# Side-chain swaps in a minibinder against a Fluviicola TonB C-terminal domain

A proline near the start of a helix marked the site studied here, on a TonB C-terminal domain-containing protein from Fluviicola. An isoleucine lay a turn further on, among lysines and polar residues. With nothing measured in the laboratory, every structure was predicted and every effect judged from the modelled interface.

Target sequence: MKKLFLLALTFFSYSNADSQVLSGTLIDSDRKLLTKDASFVFTNAIEGVIVVELAVNREGKVTATKIIGEQSTIKSTPSKIKAENSAKKLTFTAGTRYAPFEHVLVKYTYKKTATN

Starting binder, 75 residues: MEEVEELFESLIRIARGSPLWKEVVEENRDLLENLSLEEKLEVYQAVMAMDGLDEEEEERRFREVLERIARRRAQ

The two are predicted to dock like this:
Amino acid sequence: MKKLFLLALTFFSYSNADSQVLSGTLIDSDRKLLTKDASFVFTNAIEGVIVVELAVNREGKVTATKIIGEQSTIKSTPSKIKAENSAKKLTFTAGTRYAPFEHVLVKYTYKKTATN
Amino acid sequence: MEEVEELFESLIRIARGSPLWKEVVEENRDLLENLSLEEKLEVYQAVMAMDGLDEEEEERRFREVLERIARRRAQ
């Protein structure tokens, strides 16, 4: 009778995995993140999320970034800068068939360092 | 070289949107507009060393790096 709640908890855990490329016209074009060492998780003293909107050109390079304050929970200015700088280094699928610029939202998660 | 300029401009753009850092940027506009490349890197590195815990302490440290640069120029 209450087993559906346990399934929702398990599913929610999977939804919080490291896959943090969320939405945008880039995803609608079936373009993929190519950066192998991309980290969307920062471990340190604060907790929360920062959402960054990226503009990606046909070559798969990020040409512009914007913090989406409405979807971000962190106020720390240095933390926002760290997220934006990380996002600028991302690369995505290239191709001449794409629009000159496409957008994508990515989410950076700040988690407290685990106890030893 | 252009990467440092771009990173610094991004830093300032975000700082201008911050309730606390906006005042520091406005108070130091002349200095910030005239920083050398080395001084921009110094500011950027100081900011990247912050841990995000205390917004008022982060503002204080941002103000302190700018004051340090200003004092050095006055020598």

The binder's first helix ran along the target's K80, I81, E84, N85 and K88, while its other three helices converged around the target's P78. Each step was compared with the reference, meaning the best design up to that point.

## 1. Positions 52 and 58

The first step swapped G to L at position 52 and E to F at position 58. The loop glycine had only grazed the target's I46, S76 and S79, whereas the glutamate, in the fourth helix, hydrogen-bonded to S76 and rested on P78. Predicted affinity fell sharply, and no reliable pose emerged. Added bulk or the lost hydrogen bond could have been responsible.

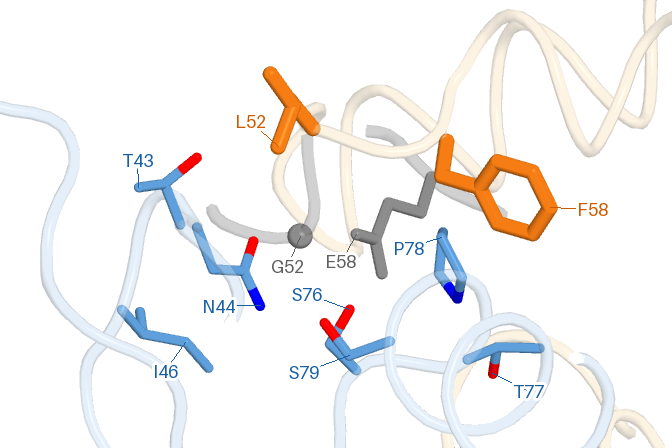
The swaps G to L at position 52 and E to F at position 58 near the target's I46, S76, P78 and S79, with old side chains gray, new ones orange and target residues blue. These views use one predicted model apiece and draw its polar contacts as dashes; the discussion ignores those that don't recur across predictions.

## 2. Positions 44 and 47

In the third helix, Y to R at position 44 accompanied V to A at position 47. The tyrosine had hydrogen-bonded to the target's N85, and the valine had lain against P78. The predicted effect was negative, and the binder could not be placed with confidence. Arginine may have been unwelcome near a lysine-rich helix, or alanine too short to cover the proline.

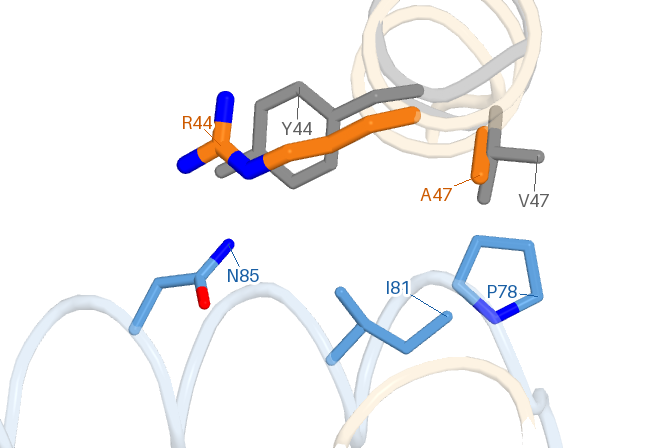
Y to R at position 44 and V to A at position 47, with the target's P78, I81 and N85.

## 3. Positions 7 and 52

This step combined L to F at position 7 with G to D at position 52. The leucine, in the first helix, had touched the target's N85, and the glycine had skimmed I46, S76 and S79. The pair was predicted to strengthen binding and entered the reference.

The phenylalanine reached the target's I81 and the aspartate met A45. The binder's E6 gained a backbone hydrogen bond with the target's K88, while its Y44 lost the bond to N85 and its L53 left A45. Better burial of the target's isoleucine was plausible, but neither swap could be credited alone.

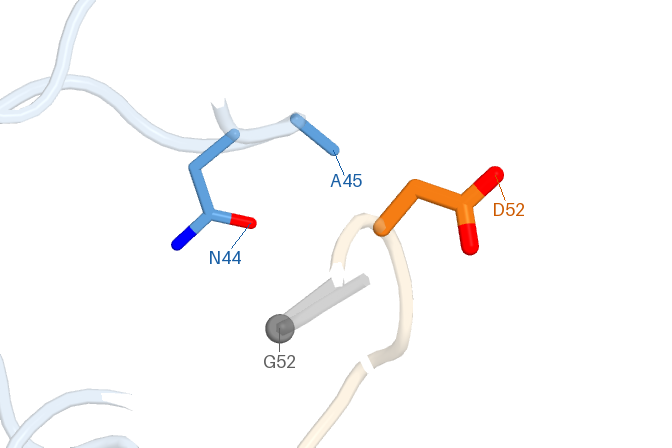
G to D at position 52 near the target's N44 and A45, with the old binder superimposed on the new pose.

## 4. Positions 18 and 55

Next came S to I at position 18 and E to A at position 55. The loop serine had hydrogen-bonded to the target's T77; the glutamate had scarcely reached K75 and S76. A large fall in predicted affinity followed, with no dependable pose. Isoleucine could not replace the serine's hydroxyl, although removing an acid near a lysine may also have mattered.

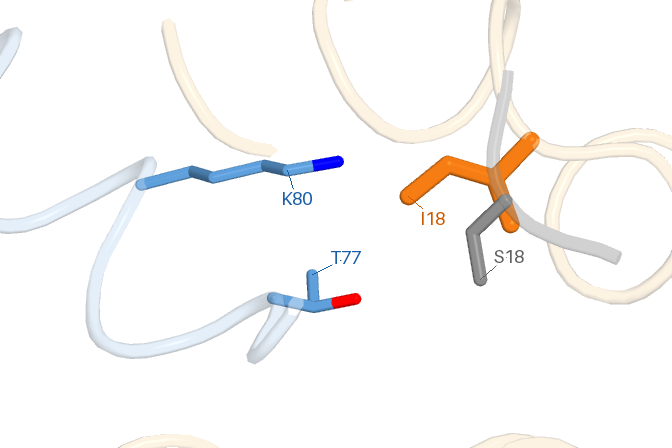
S to I at position 18, with the target's T77 and K80.

## 5. Positions 3 and 48

The swaps were E to Q at position 3 and M to S at position 48. The glutamate had formed a salt bridge with the target's K89, and the methionine had packed against K82, with a backbone hydrogen bond to it. Together they were predicted to weaken binding. Glutamine barely reached K89, serine held no stable contact, and the binder's M50 lost its own backbone bond to K82. Either lysine's loosened grip might have explained the decline.

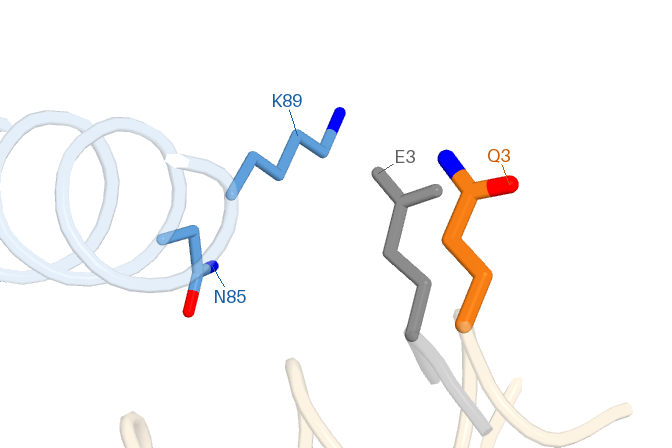
E to Q at position 3, with the target's N85 and K89.

## 6. Position 10

S to I at position 10 replaced a first-helix serine that hydrogen-bonded to the target's E84 and K88. Predicted affinity rose, and the swap was carried forward.

Isoleucine packed against the target's I81, E84 and K88, and the binder's W21 and V47 also closed onto I81. The binder's E6 traded its backbone bond with K88 for a salt bridge, while its R13 no longer lay near that like charge. Glutamate and lysine have nonpolar stems, and covering these together with I81 apparently outweighed solvent-exposed hydrogen bonds.

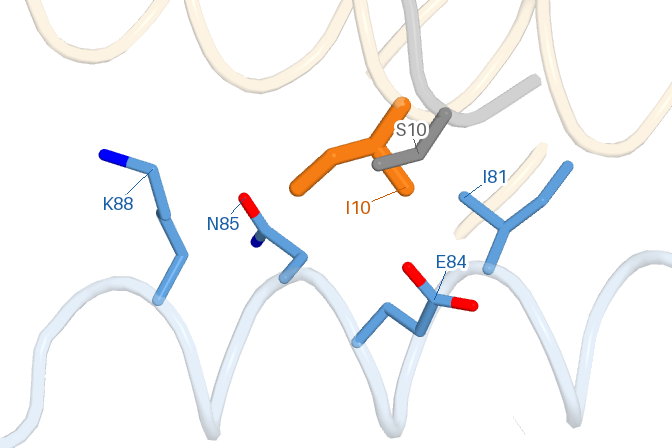
S to I at position 10, with the target's I81, E84, N85 and K88.

## 7. Position 21

The second helix's tryptophan, which spanned the target's T77, P78 and I81, underwent the swap W to F at position 21. The predicted effect was negative. Phenylalanine kept only T77, and the binder's M48 lost its backbone bond to the target's K82. The smaller ring seemed unable to cover the whole patch.

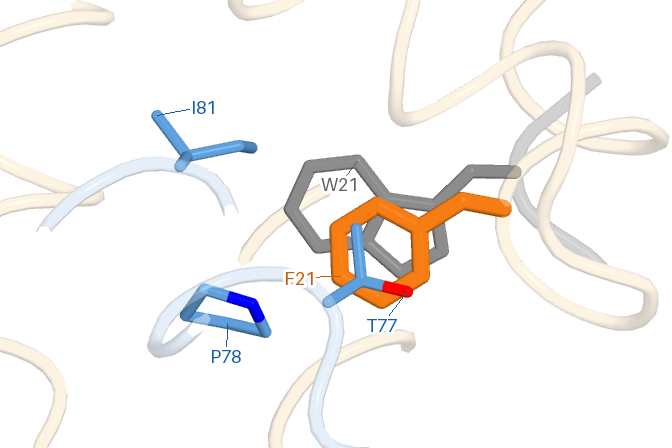
W to F at position 21, with the target's T77, P78 and I81.

## 8. Position 14

I to G at position 14 removed a side chain seated against the target's K80, I81 and E84. The swap was predicted to weaken binding greatly. Glycine made no lasting contact, the binder's W21 and V47 withdrew from the target's I81, and the salt bridge from binder E6 to target K88 broke. The isoleucine had probably organized the surrounding packing, and glycine may also have destabilized the helix.

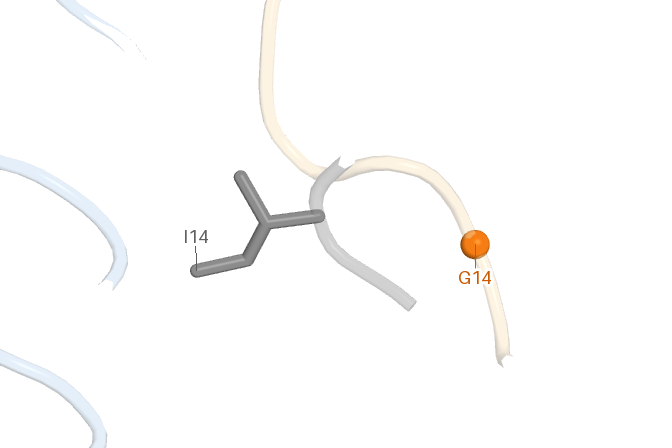
I to G at position 14, with the old binder superimposed on the new pose and no target residue near enough to draw.

## 9. Positions 51 and 58

Here D to Y at position 51 was paired with E to L at position 58. The loop aspartate had brushed the target's T43, N44 and A45, and the glutamate had engaged S76 and P78. The predicted effect was strongly negative, leaving the pose uncertain. Leucine could not hydrogen-bond to S76, but the tyrosine's share of the loss was unknown.

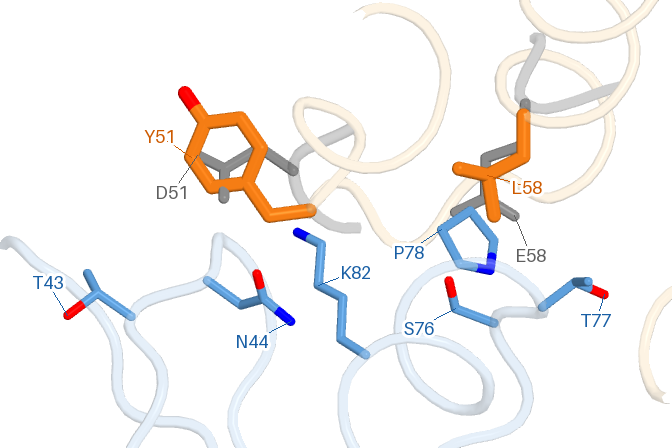
D to Y at position 51 and E to L at position 58 near the target's N44, S76 and P78, with the variant overlaid on the earlier pose.

## 10. Position 10

The swap I to W at position 10 enlarged the residue lying on the target's I81, E84 and K88. Predicted affinity fell steeply, and no convincing complex formed in the model. Since isoleucine had outperformed serine, the space probably suited a medium nonpolar group but could not hold an indole.

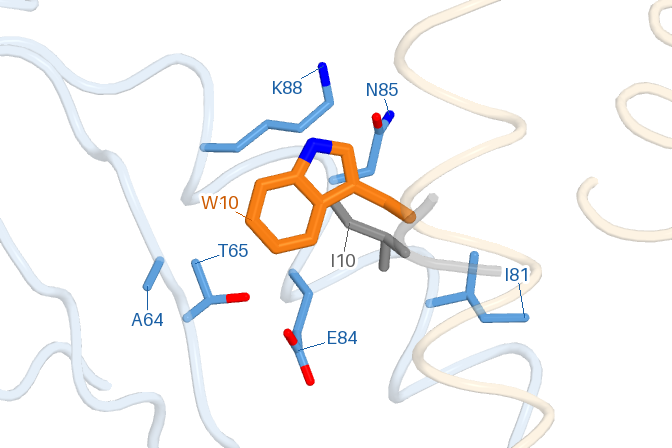
I to W at position 10, with the target's I81, E84, N85 and K88.

## 11. Position 53

L to E at position 53 altered a loop residue that by then had no consistent contact with the target. The predicted effect was positive, and the variant became the reference. Glutamate lay against the target's I46 without forming a salt bridge, so the contacts explained little. An acid may simply have suited an exposed loop facing a lysine-rich protein.

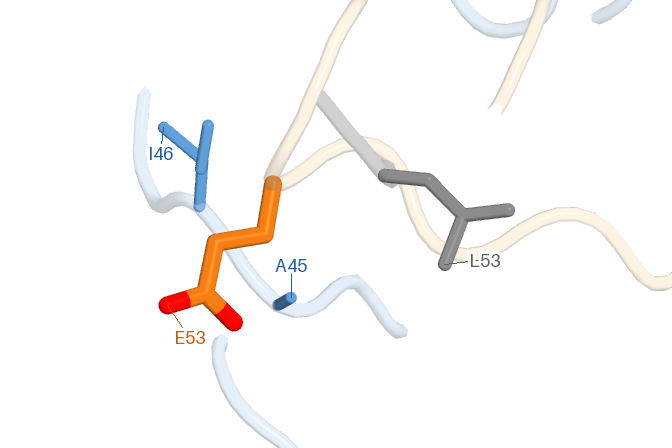
L to E at position 53, with the target's A45 and I46.

## 12. Position 58

E to F at position 58 was now made alone, replacing the glutamate that bonded to the target's S76 and touched P78. It was predicted to weaken binding severely, with no reliable pose. This swap could therefore have sufficed for the result of step 1, presumably by putting a bulky ring where a hydrogen-bond acceptor had fitted.

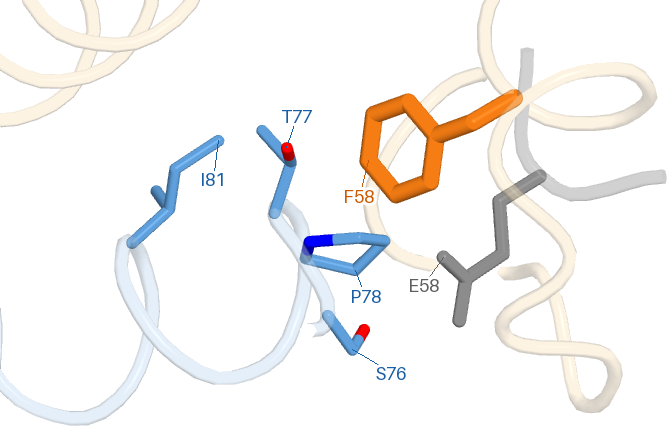
E to F at position 58, with the target's S76, T77, P78 and I81.

## 13. Position 13

The first helix's arginine, salt-bridged to the target's E84, was exchanged in the swap R to M at position 13. Predicted affinity fell far below that of the reference. Methionine found no steady partner, and the binder's V47 lost the target's I81. Because methionine retained much of arginine's length, the missing charge was the likelier cause.

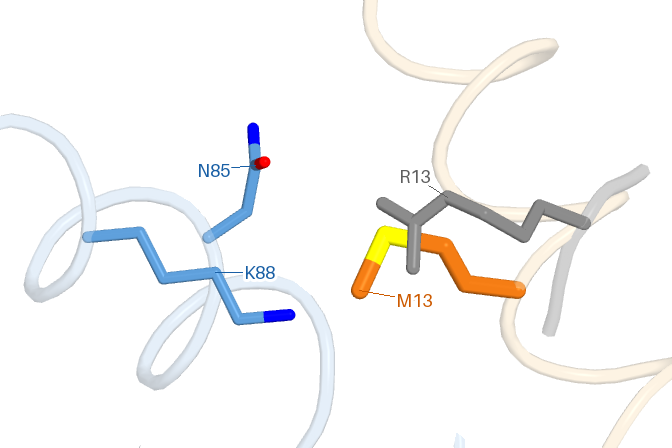
R to M at position 13 with the target's N85 and K88, the old binder superimposed on the new pose.

## 14. Position 58

E to Y at position 58 put a ring bearing a hydroxyl in place of the glutamate at the target's S76 and P78. The predicted effect was markedly negative. Tyrosine touched P78 but made no bond to S76. It appeared to displace its neighbours: the binder's W21 and V47 left the proline, and its S18 stopped packing against the target's T77. A new hydrogen bond from binder R13 to target T65 did not compensate.

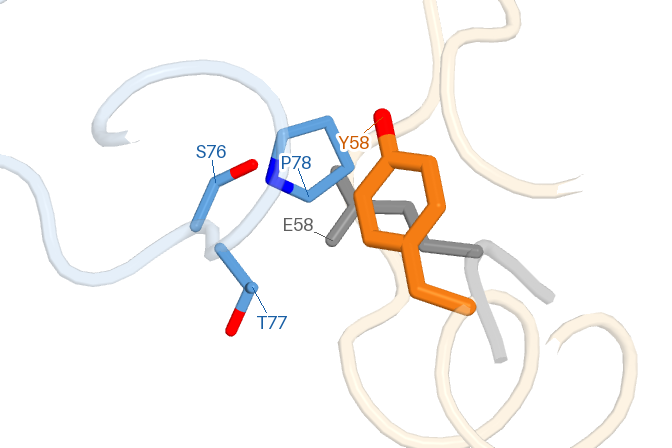
E to Y at position 58, with the target's S76, T77 and P78.

## 15. Position 52

In the current reference, the aspartate replaced by D to Y at position 52 touched the target's N44 and hydrogen-bonded to S76 and S79. Predicted affinity was essentially unchanged, and the aspartate was retained. Tyrosine only grazed the target's A45 and I46, but the binder's D51 moved against N44 and bonded to the backbone of A45. The loop seemed able to trade one set of contacts for another.

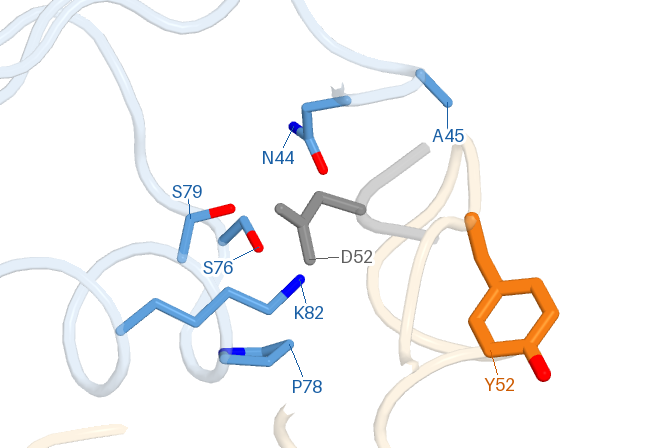
D to Y at position 52, with the target's N44, A45, S76 and S79.

## 16. Position 21

W to S at position 21 took away the ring covering the target's T77, P78 and I81. Binding was predicted to weaken drastically, and the binder had no assured placement. Serine cost more than phenylalanine had, consistent with a need for broad nonpolar surface.

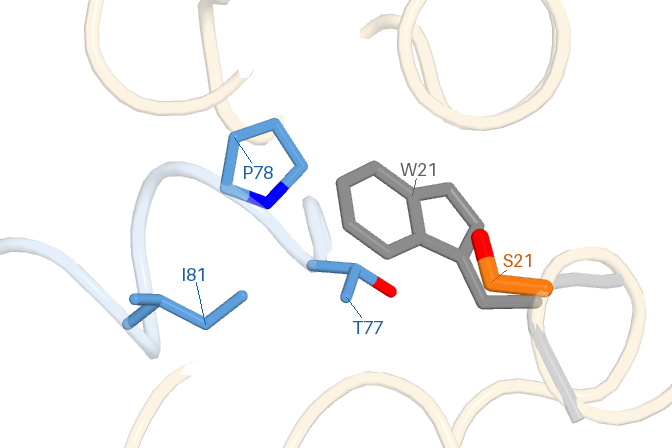
W to S at position 21 near the target's T77, P78 and I81, with the variant overlaid on the earlier pose.

## 17. Positions 7 and 52

This step joined F to Y at position 7 with D to M at position 52. The phenylalanine had rested on the target's I81 and N85, and the aspartate had engaged N44, S76 and S79. Predicted affinity fell.

Tyrosine lay against the target's N85, K88 and K89, away from I81, which the binder's I10 also left. Methionine hardly touched the target, and the binder's D51 again took up N44 and A45. Given the tolerance at position 52 in step 15, suspicion fell on the tyrosine's hydroxyl, though that swap was not isolated.

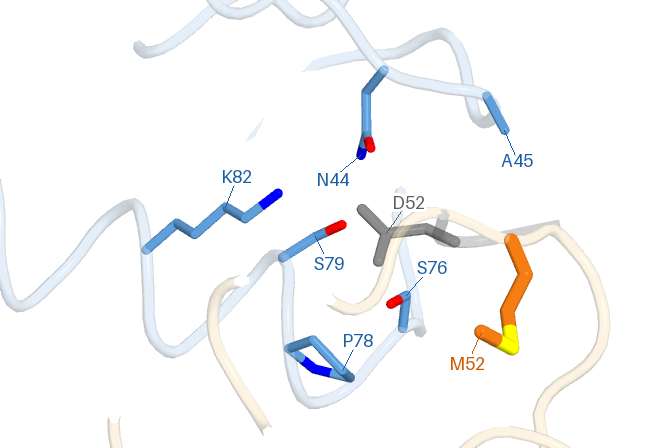
D to M at position 52, with the target's N44, A45, S76 and S79.

## 18. Position 44

Y to F at position 44 removed the hydroxyl from a residue that now only just reached the target's N85. The predicted effect was large and negative, and no trustworthy pose remained. So faint a contact did not explain this; the hydroxyl may have supported the binder's own fold.

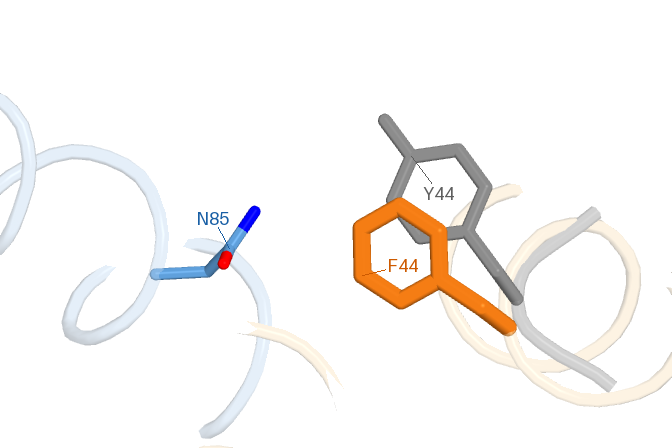
Y to F at position 44 near the target's N85, with the variant overlaid on the earlier pose.

## 19. Positions 11 and 21

L to I at position 11 was combined with W to F at position 21. The leucine had touched the target's I81, and the tryptophan T77, P78 and I81. Predicted affinity fell substantially. Isoleucine kept its contact, but the new phenylalanine missed the target's I81, as did the binder's F7 and I10. The decline exceeded that of step 7, so the isoleucine's branching may have disturbed the packing further, although the reference had also changed.

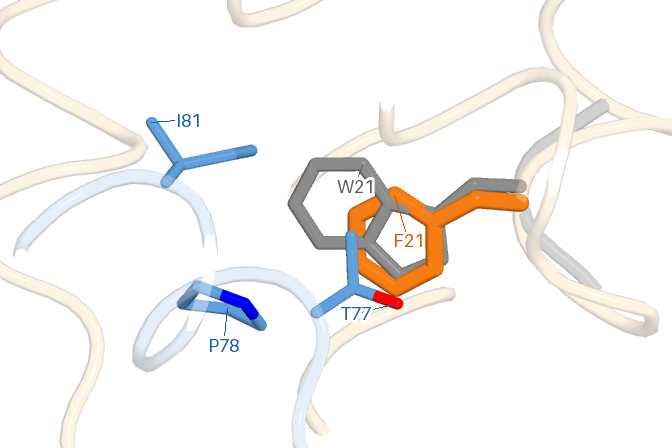
W to F at position 21, with the target's T77, P78 and I81.

## The resulting design

The best design was that of step 11, carrying L to F at position 7, S to I at position 10, G to D at position 52 and L to E at position 53. Its interface was modelled with confidence, and its predicted affinity far exceeded that of the start.

Final binder: MEEVEEFFEILIRIARGSPLWKEVVEENRDLLENLSLEEKLEVYQAVMAMDDEDEEEEERRFREVLERIARRRAQ

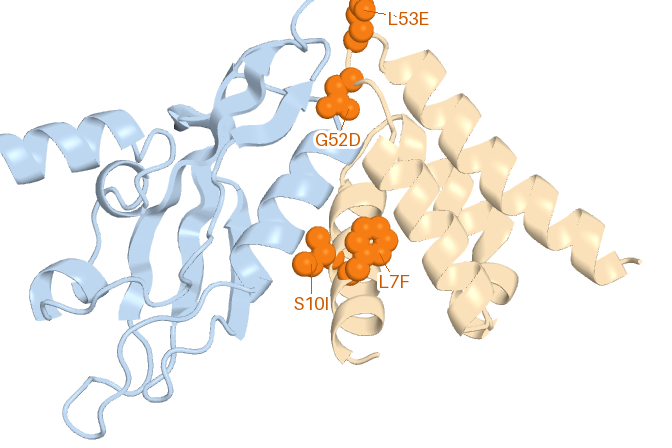
The final complex, with the target pale blue, the binder pale orange and side chains that differ from the start as orange spheres.

The predictions favored close nonpolar packing around the target's I81 and P78, supplied by the binder's F7, I10, L11, I14, W21 and V47. Size mattered most clearly at position 10, which preferred a medium branched side chain, and position 21, which preferred the full tryptophan ring. Around this core they favored arginine at binder position 13 for the target's E84 and glutamate at position 58 for its S76. Binder E6 paired with target K88 and binder S18 with target T77, although neither was tested alone. In the binder's loop, glutamate was preferred to leucine at position 53, while position 52 accepted aspartate or tyrosine.

The changes to avoid, by these predictions, were shrinking binder positions 14 or 21, overfilling position 10, neutralizing position 13, placing an aromatic ring at position 58 and removing the hydroxyl of the binder's Y44.